The target is the putative monooxygenase ycnE from Eubacteriales: MYGINVIYTMKPGKREEFLAGVTASGAQAAVRREEGCLQYDYFTSVDDPDKLLLLEKWTTRETQKVHMGQPHMALIQEVKDRYAADTILETYDLP

The starting design is a 64-residue minibinder: SQERHARLAPVMYRLFLQGDPGAEAEYVRLSEGLTQADWQNVPRNLARVLKEAEARGEEPDLFR

Folding the sequences together gives this model.
């Protein structure tokens, strides 16, 4: 199992717009229906209003690679470009 | 690998969004050997291709 934490720093005050934009795009639901998607969830930071975690779990590195090539990922990228300031990825193998 | 992931996005548009099966061989060729870092760039490249398509009056279905 392949895990990814995407640690977002939002543009100041834009976290809620980012989340609304992702939901309105329909892309999060589409990702959850992809073959090999085990988890694709957003979590807000309690103490930092501009910080957000996306937690991803995939059956393999290959299914995650296929995910990056899905057309609906372009919709998520457009929302990221509008509202996110930075991302840090942490990847790991899971049992 | 930089050139290949940038060239992949127009091919993805042809294959997955216009339904042109003639793009499949090029898709396989350009996607072969791309690293994880290369794949992280693909959504941005595709977003650019989609914006250009919209400017041409095309409205592809991203969920077909």
């Amino acid at each position: 199992m392949y895990g990814i934490n995407v640690i977002y720093t939002m543009k100041p005050g834009k976290r809620e717009e980012f989340l609304a934009g992702v939901t309105a795009s329909g892309a999060q639901a589409a990702v959850r229906r992809e073959e090999g998607c085990l988890q694709y969830d957003y979590f807000t930071s309690v103490d930092d209003p501009d910080k957000l975690l996306l937690l991803e779990k995939w059956t393999t590195r290959e299914t995650q690679k296929v995910h990056m090539g899905q057309p609906h990922m372009a919709l998520i990228q457009e929302v990221k470009d509008r509202y996110a300031a930075d991302t840090i990825l942490e990847t790991y193998d899971l049992p | 690998s930089q050139e290949r992931h940038a060239r992949l996005a127009p091919v993805m548009y042809r294959l997955f969004l216009q339904g042109d099966p003639g793009a499949e061989a090029e898709y396989v060729r350009l996607s072969e050997g791309l690293t994880q870092a290369d794949w992280q760039n693909v959504p941005r490249n595709l977003a650019r291709v989609l914006k250009e398509a919209e400017a041409r009056g095309e409205e592809p279905d991203l969920f077909r």

The site is mostly helical. Target M68, P71, M73, A74 and L75 offer a nonpolar surface, with the polar Q77, E78, K80 and D81 further along the same stretch. The binder meets it mainly with helix 3, while helix 1 touches target G69 and P71 and the C-terminal loop reaches target G26 and A30. All structures and binding outcomes here are computed predictions, with nothing measured in the lab.

## Mutant 1: Q40E, P43K, L62I

Swapping in Q40E, P43K and L62I makes predicted binding far weaker than in the starting design. Binder Q40 originally touches target M68 and L89, P43 lies against target M68 and M73, and L62 covers target P71 and L75. The mutant cannot be placed reliably. New charges beside nonpolar residues may be costly, but no swap can be singled out.

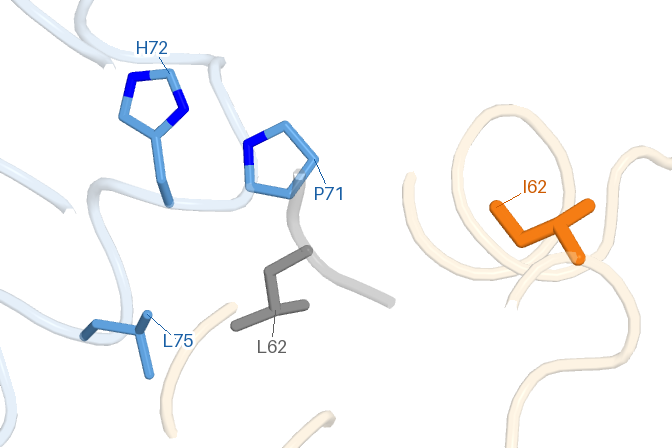
L62I laid onto the earlier pose, with the old side chain gray, the new one orange and target P71, H72 and L75 blue. In every panel, a dashed line is a polar contact in that particular model; the description keeps to bonds found in a majority of the models.

## Mutant 2: Q36Y, Q40E

With Q36Y and Q40E, the design comes out behind in the prediction. Binder Q36, on helix 3, only grazes target Y2 and Q64. The swaps put a ring and a negative charge a turn apart, but the resulting arrangement is too uncertain to show which matters.

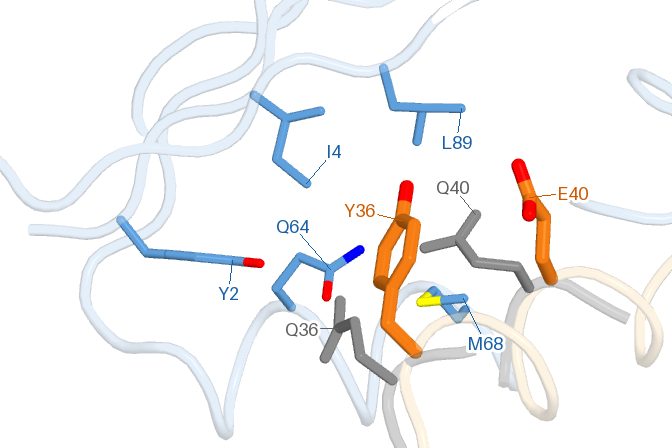
Q36Y and Q40E near target Y2, Q64, M68 and L89.

## Mutant 3: L17Y, P43F, L62V

The combination of L17Y, P43F and L62V is predicted to be harmful. Binder L17 and L62 both touch target P71 beforehand, and P43 meets target M68 and M73. The added rings might crowd this surface, though there is no dependable model of the mutant complex to confirm it.

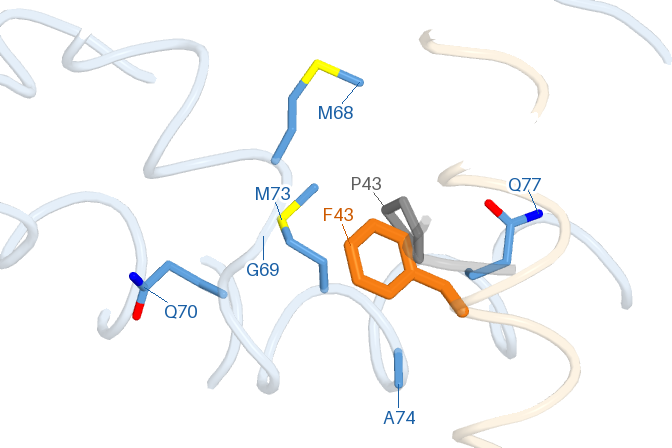
P43F beside target M68, M73, A74 and Q77.

## Mutant 4: Q40E, P43A

The mutant carrying Q40E and P43A is predicted to bind far more weakly. Both original residues touch target M68, and the mutant finds no convincing position. Alanine offers less nonpolar surface than proline, which may contribute.

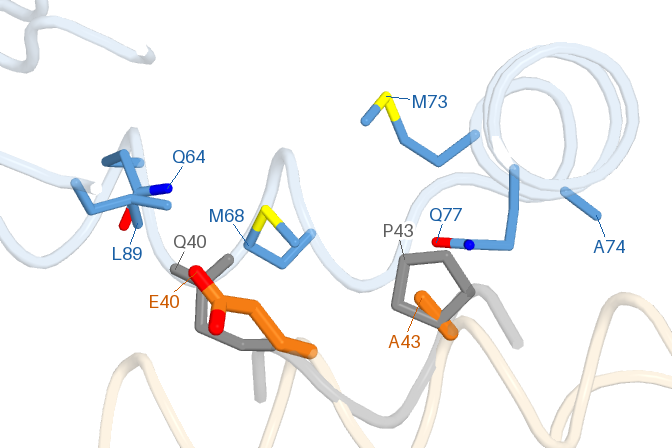
P43A and Q40E overlaid on the earlier pose, with target M68, M73 and L89.

## Mutant 5: V42L, F63Y

Together, V42L and F63Y are predicted to be very damaging. Binder V42 only brushes target M68 and G69, whereas F63 nestles among target G26, A30, H72 and L75. A hydroxyl could be awkward to bury there, or leucine could crowd helix 3, but the new contacts are unresolved.

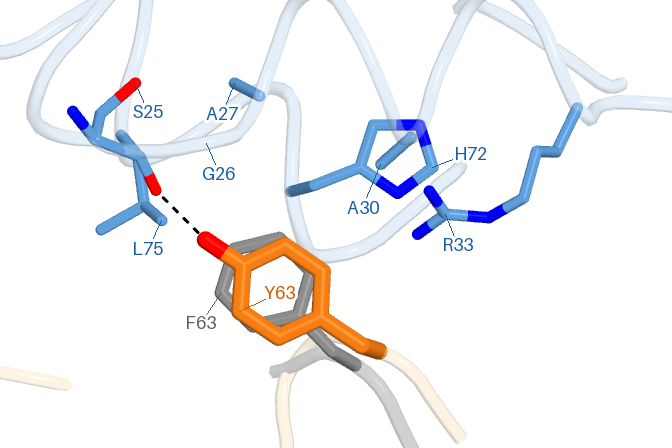
F63Y among target G26, A30, H72 and L75.

## Mutant 6: L62V

L62V alone comes out ahead in the prediction and is carried forward in the running best. The valine keeps leucine's contacts with target P71 and L75 and adds target H72, while binder F63 now reaches target A27. The shorter side chain seems to let the loop settle closer. This also suggests that mutant 3 suffers from its other swaps.

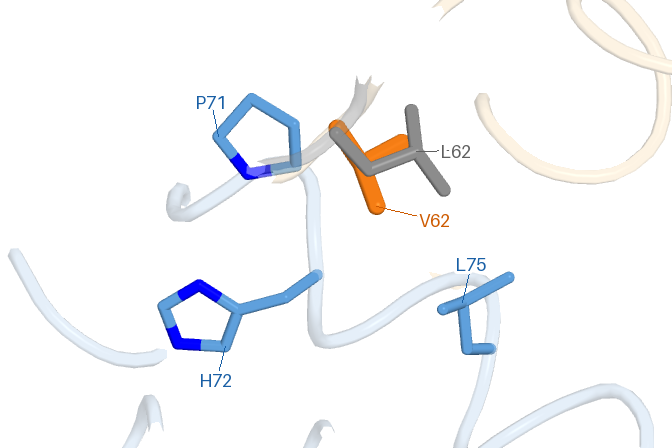
L62V against target P71, H72 and L75.

## Mutant 7: F16L, P43W

With F16L and P43W, predicted binding is far stronger, and both swaps join the running best. Binder position 16 touches target P71 before and after. W43 retains proline's contacts with target M68 and M73, extends to target Q77 and hydrogen-bonds to the backbone of target M68. An indole combines a broad nonpolar face with an NH donor, making it the likelier source of the gain, although neither swap is tested alone.

The rest of helix 3 adjusts. Binder Q36 trades a hydrogen bond to target Y2 for contact with target L89, and R44 rests against target D81. Binder W39 leaves target K65, and A47 leaves target A74.

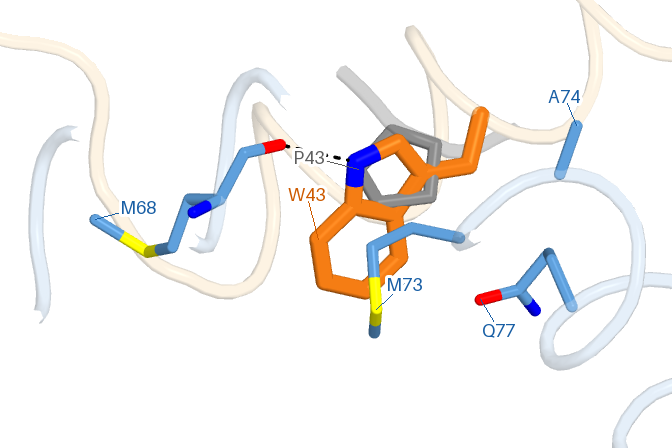
P43W with target M68, M73, A74 and Q77.

## Mutant 8: W39N

The single swap W39N is predicted to be severely harmful. Binder W39 covers target M68 and G69, and with asparagine no clear binding mode remains. Glycine leaves the backbone exposed, probably offering a broad ring a surface that a small amide cannot cover.

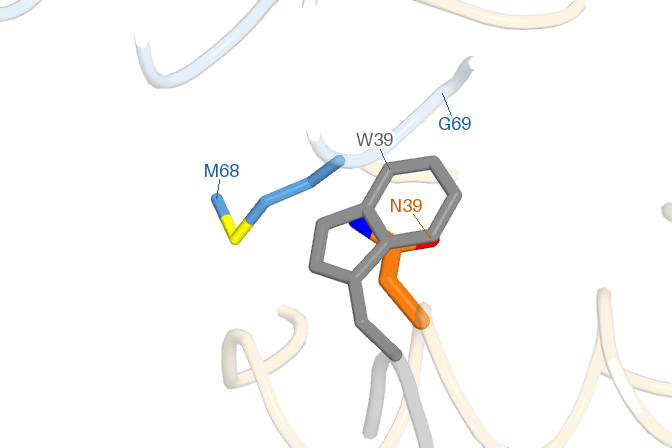
W39N laid onto the earlier pose beside target M68 and G69.

## Mutant 9: L17M, K51H, F63L

Predicted binding is weaker after L17M, K51H and F63L. Binder M17 still touches target P71, but H51 replaces lysine's salt bridge to target E78 with a hydrogen bond. Binder L63 keeps target G26 and L75, loses target A30 and H72, and hydrogen-bonds through its backbone to target R33. Either the lost charge pair or the altered loop packing could be responsible.

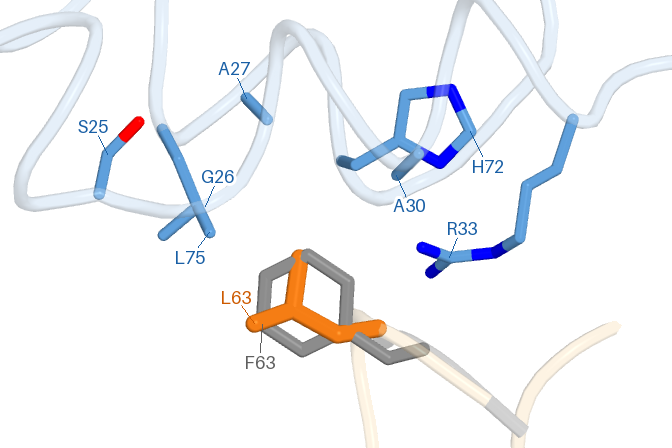
F63L near target G26, A30, R33, H72 and L75.

## Mutant 10: Q40E

On its own, Q40E is predicted to be harmless, leaving the running best unchanged. Binder Q40 by now lies against target Q77. Glutamate keeps that contact and forms a salt bridge with target K80, but packing is lost between binder L17 and target P71 and between binder R44 and target D81. Gains and losses may cancel.

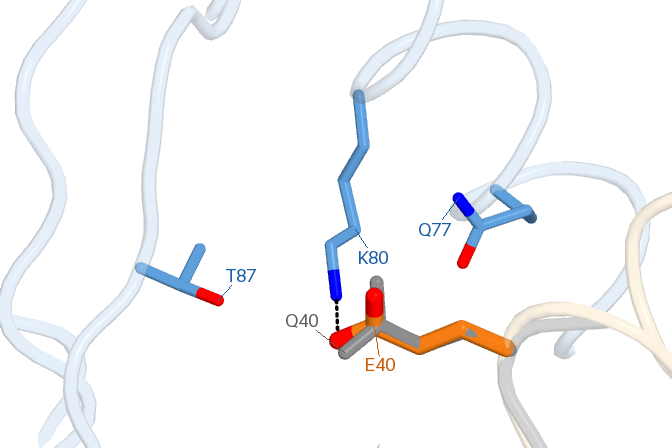
Q40E with target Q77, K80 and T87.

## Mutant 11: Q40E, W43Q, E59K

Q40E, W43Q and E59K come out about level in the prediction and are not kept. Binder Q43 gives up tryptophan's packing against target M68, but hydrogen-bonds to the target backbone at M68, Q70 and A74 and touches target M73, A74 and Q77. Polar bonding thus appears able to stand in for ring surface.

Binder E40 exchanges contact with target Q77 for a salt bridge to target K80, while position 59 stays out of steady contact. Binder M12, L17 and A47 lose target G69, P71 and E78, respectively.

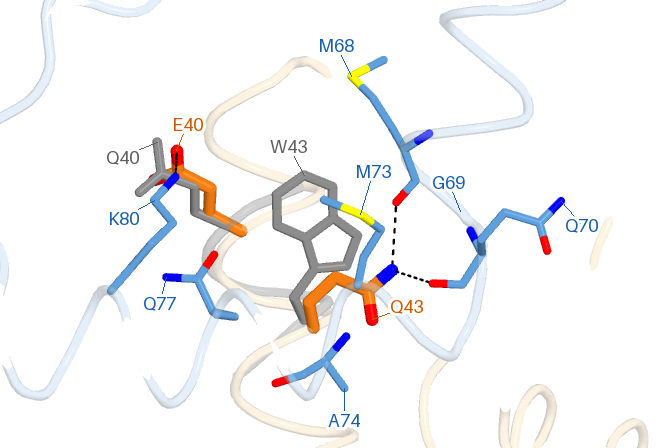
W43Q and Q40E among target M68, Q70, A74, Q77 and K80.

## Mutant 12: Y27S

Y27S falls far behind in the prediction. Binder Y27, on helix 2, only skims target G69, yet the serine mutant has no reliable placement. The contacts do not explain this. The ring may instead support the binder's own fold.

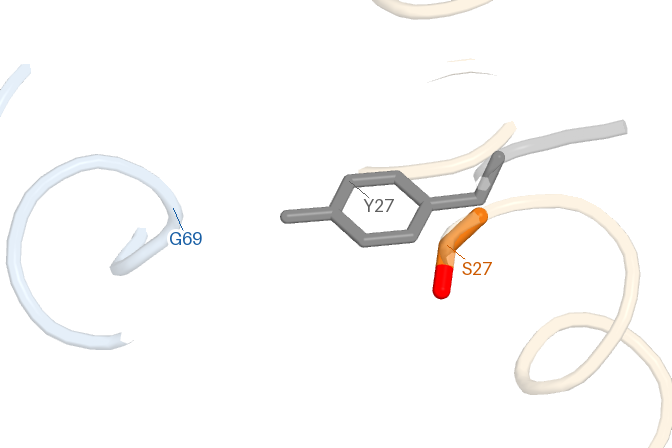
Y27S beside target G69.

## Mutant 13: L16P, L17V, Y27M

With L16P, L17V and Y27M, the design is predicted to bind much more weakly. Binder P16 keeps contact with target P71, while V17 loses it. Binder M27 lies against target V66 and G69, and E24 also gains target V66. Proline may distort helix 1 enough to outweigh these additions, and removing the ring at 27 may also matter.

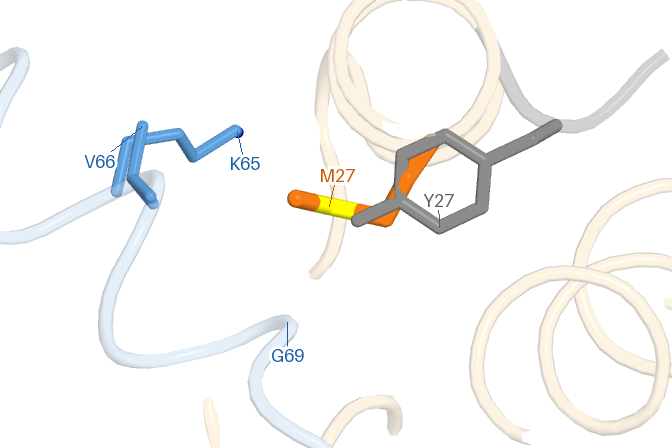
Y27M near target K65, V66 and G69.

## Mutant 14: W43Y, R44Y

The pair W43Y and R44Y is predicted to be highly damaging. It removes both the indole that bonds to target M68 and the arginine that pairs with target D81, leaving the complex poorly defined. Tyrosine places its donor differently from tryptophan and lacks arginine's charge, so either swap could contribute.

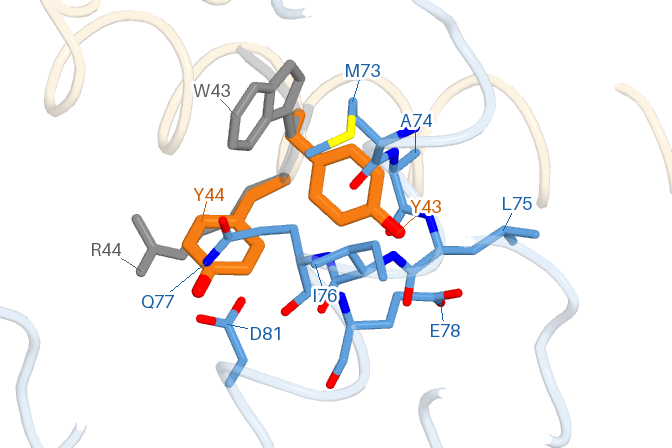
W43Y and R44Y overlaid on the earlier pose, with target M73, Q77 and D81.

## Mutant 15: Q40E, W43I, R44H

After Q40E, W43I and R44H, predicted binding is far weaker, with no trustworthy bound position. Since Q40E alone is tolerated, suspicion falls on the others. Isoleucine's side chain cannot donate a hydrogen bond to target M68, and the shorter, mostly neutral histidine is probably a poor partner for target D81.

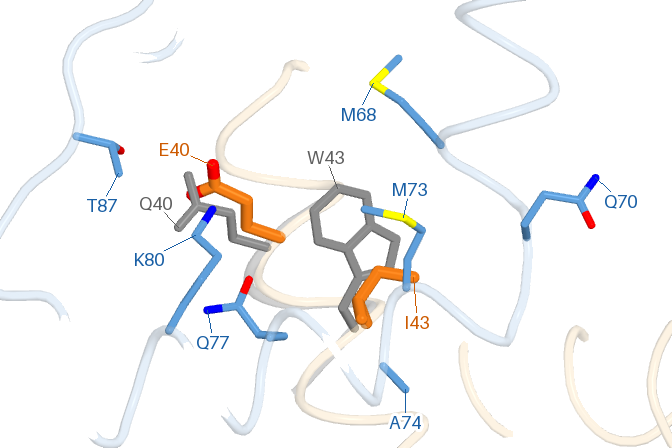
W43I and Q40E laid onto the earlier pose near target M68, M73, Q77 and K80.

## Mutant 16: P10E, Q36Y, F63V

The mutant with P10E, Q36Y and F63V is predicted to bind more tightly and becomes the running best. Binder position 10 makes no lasting target contact in either form. Y36 keeps target L89, adds target M68 and hydrogen-bonds to target K80, a mixed setting that suits a ring with a polar tip. Binder V63 retains target G26 and A30, releases target H72 and L75, and bonds through its backbone to target R33.

Meanwhile, binder Y27 settles against target G69, Q40 hydrogen-bonds to target K80, and L16 and L17 leave target P71. No one swap can take the credit. Q36Y also appears in mutant 2, so any benefit may depend on its neighbours.

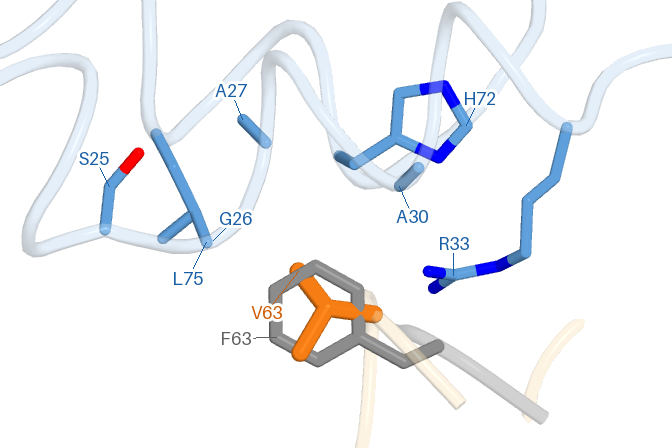
F63V with target G26, A30, R33, H72 and L75.

## Mutant 17: Y27F, W43A

Y27F and W43A come out far behind in the prediction, and the binder's position becomes uncertain. Binder Y27, which touches target G69, loses only its hydroxyl. Alanine at 43 removes the whole ring that engages target M68, M73 and Q77, plausibly the greater loss, though the effects are not separated.

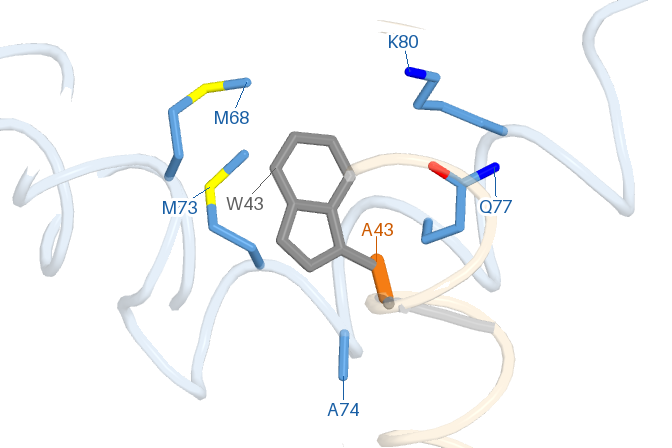
W43A overlaid on the earlier pose beside target M68, M73 and Q77.

## Mutant 18: Q40E

In this background, Q40E is predicted to be tolerated, with about the same binding, and is not carried forward. Contact with target Q77 persists, the hydrogen bond to target K80 becomes a salt bridge, and the backbone of binder R64 bonds to target R33. Charge may add little where glutamine already engages the lysine.

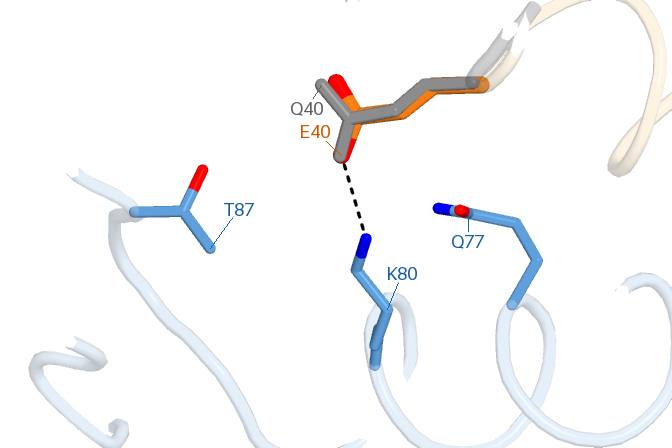
Q40E beside target Q77, K80 and T87.

## What the target favors

The best design overall carries P10E, F16L, Q36Y, P43W, L62V and F63V, and is predicted to bind far more tightly than the start, with a confidently modelled interface: SQERHARLAEVMYRLLLQGDPGAEAEYVRLSEGLTYADWQNVWRNLARVLKEAEARGEEPDVVR

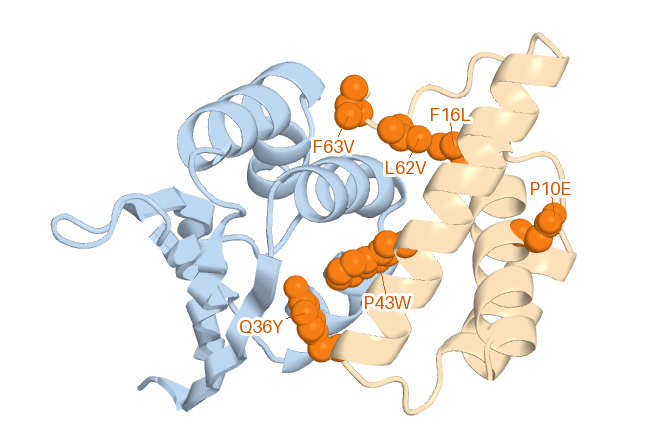
The final complex, with the target pale blue, the binder pale orange and side chains that differ from the start as orange spheres.

The predictions favor a helix 3 that surrounds target M68 with the aromatic residues Y36, W39 and W43. Binder position 43 seems to need both packing and a side-chain NH that reaches the target backbone, which tryptophan and glutamine each supply. Along the polar edge, positive R44 and K51 pair with target D81 and E78, while position 40 accepts glutamine or glutamate opposite target K80. Nonpolar L46 and V62 cover target P71, with valine preferred to leucine at 62. Valine also fits at 63, against target G26 and A30.

The clearest things to avoid are small polar replacements for binder W39 or Y27. Less directly, the combined swaps argue against alanine or isoleucine at 43, loss of the positive charges at 44 and 51, and proline at 16.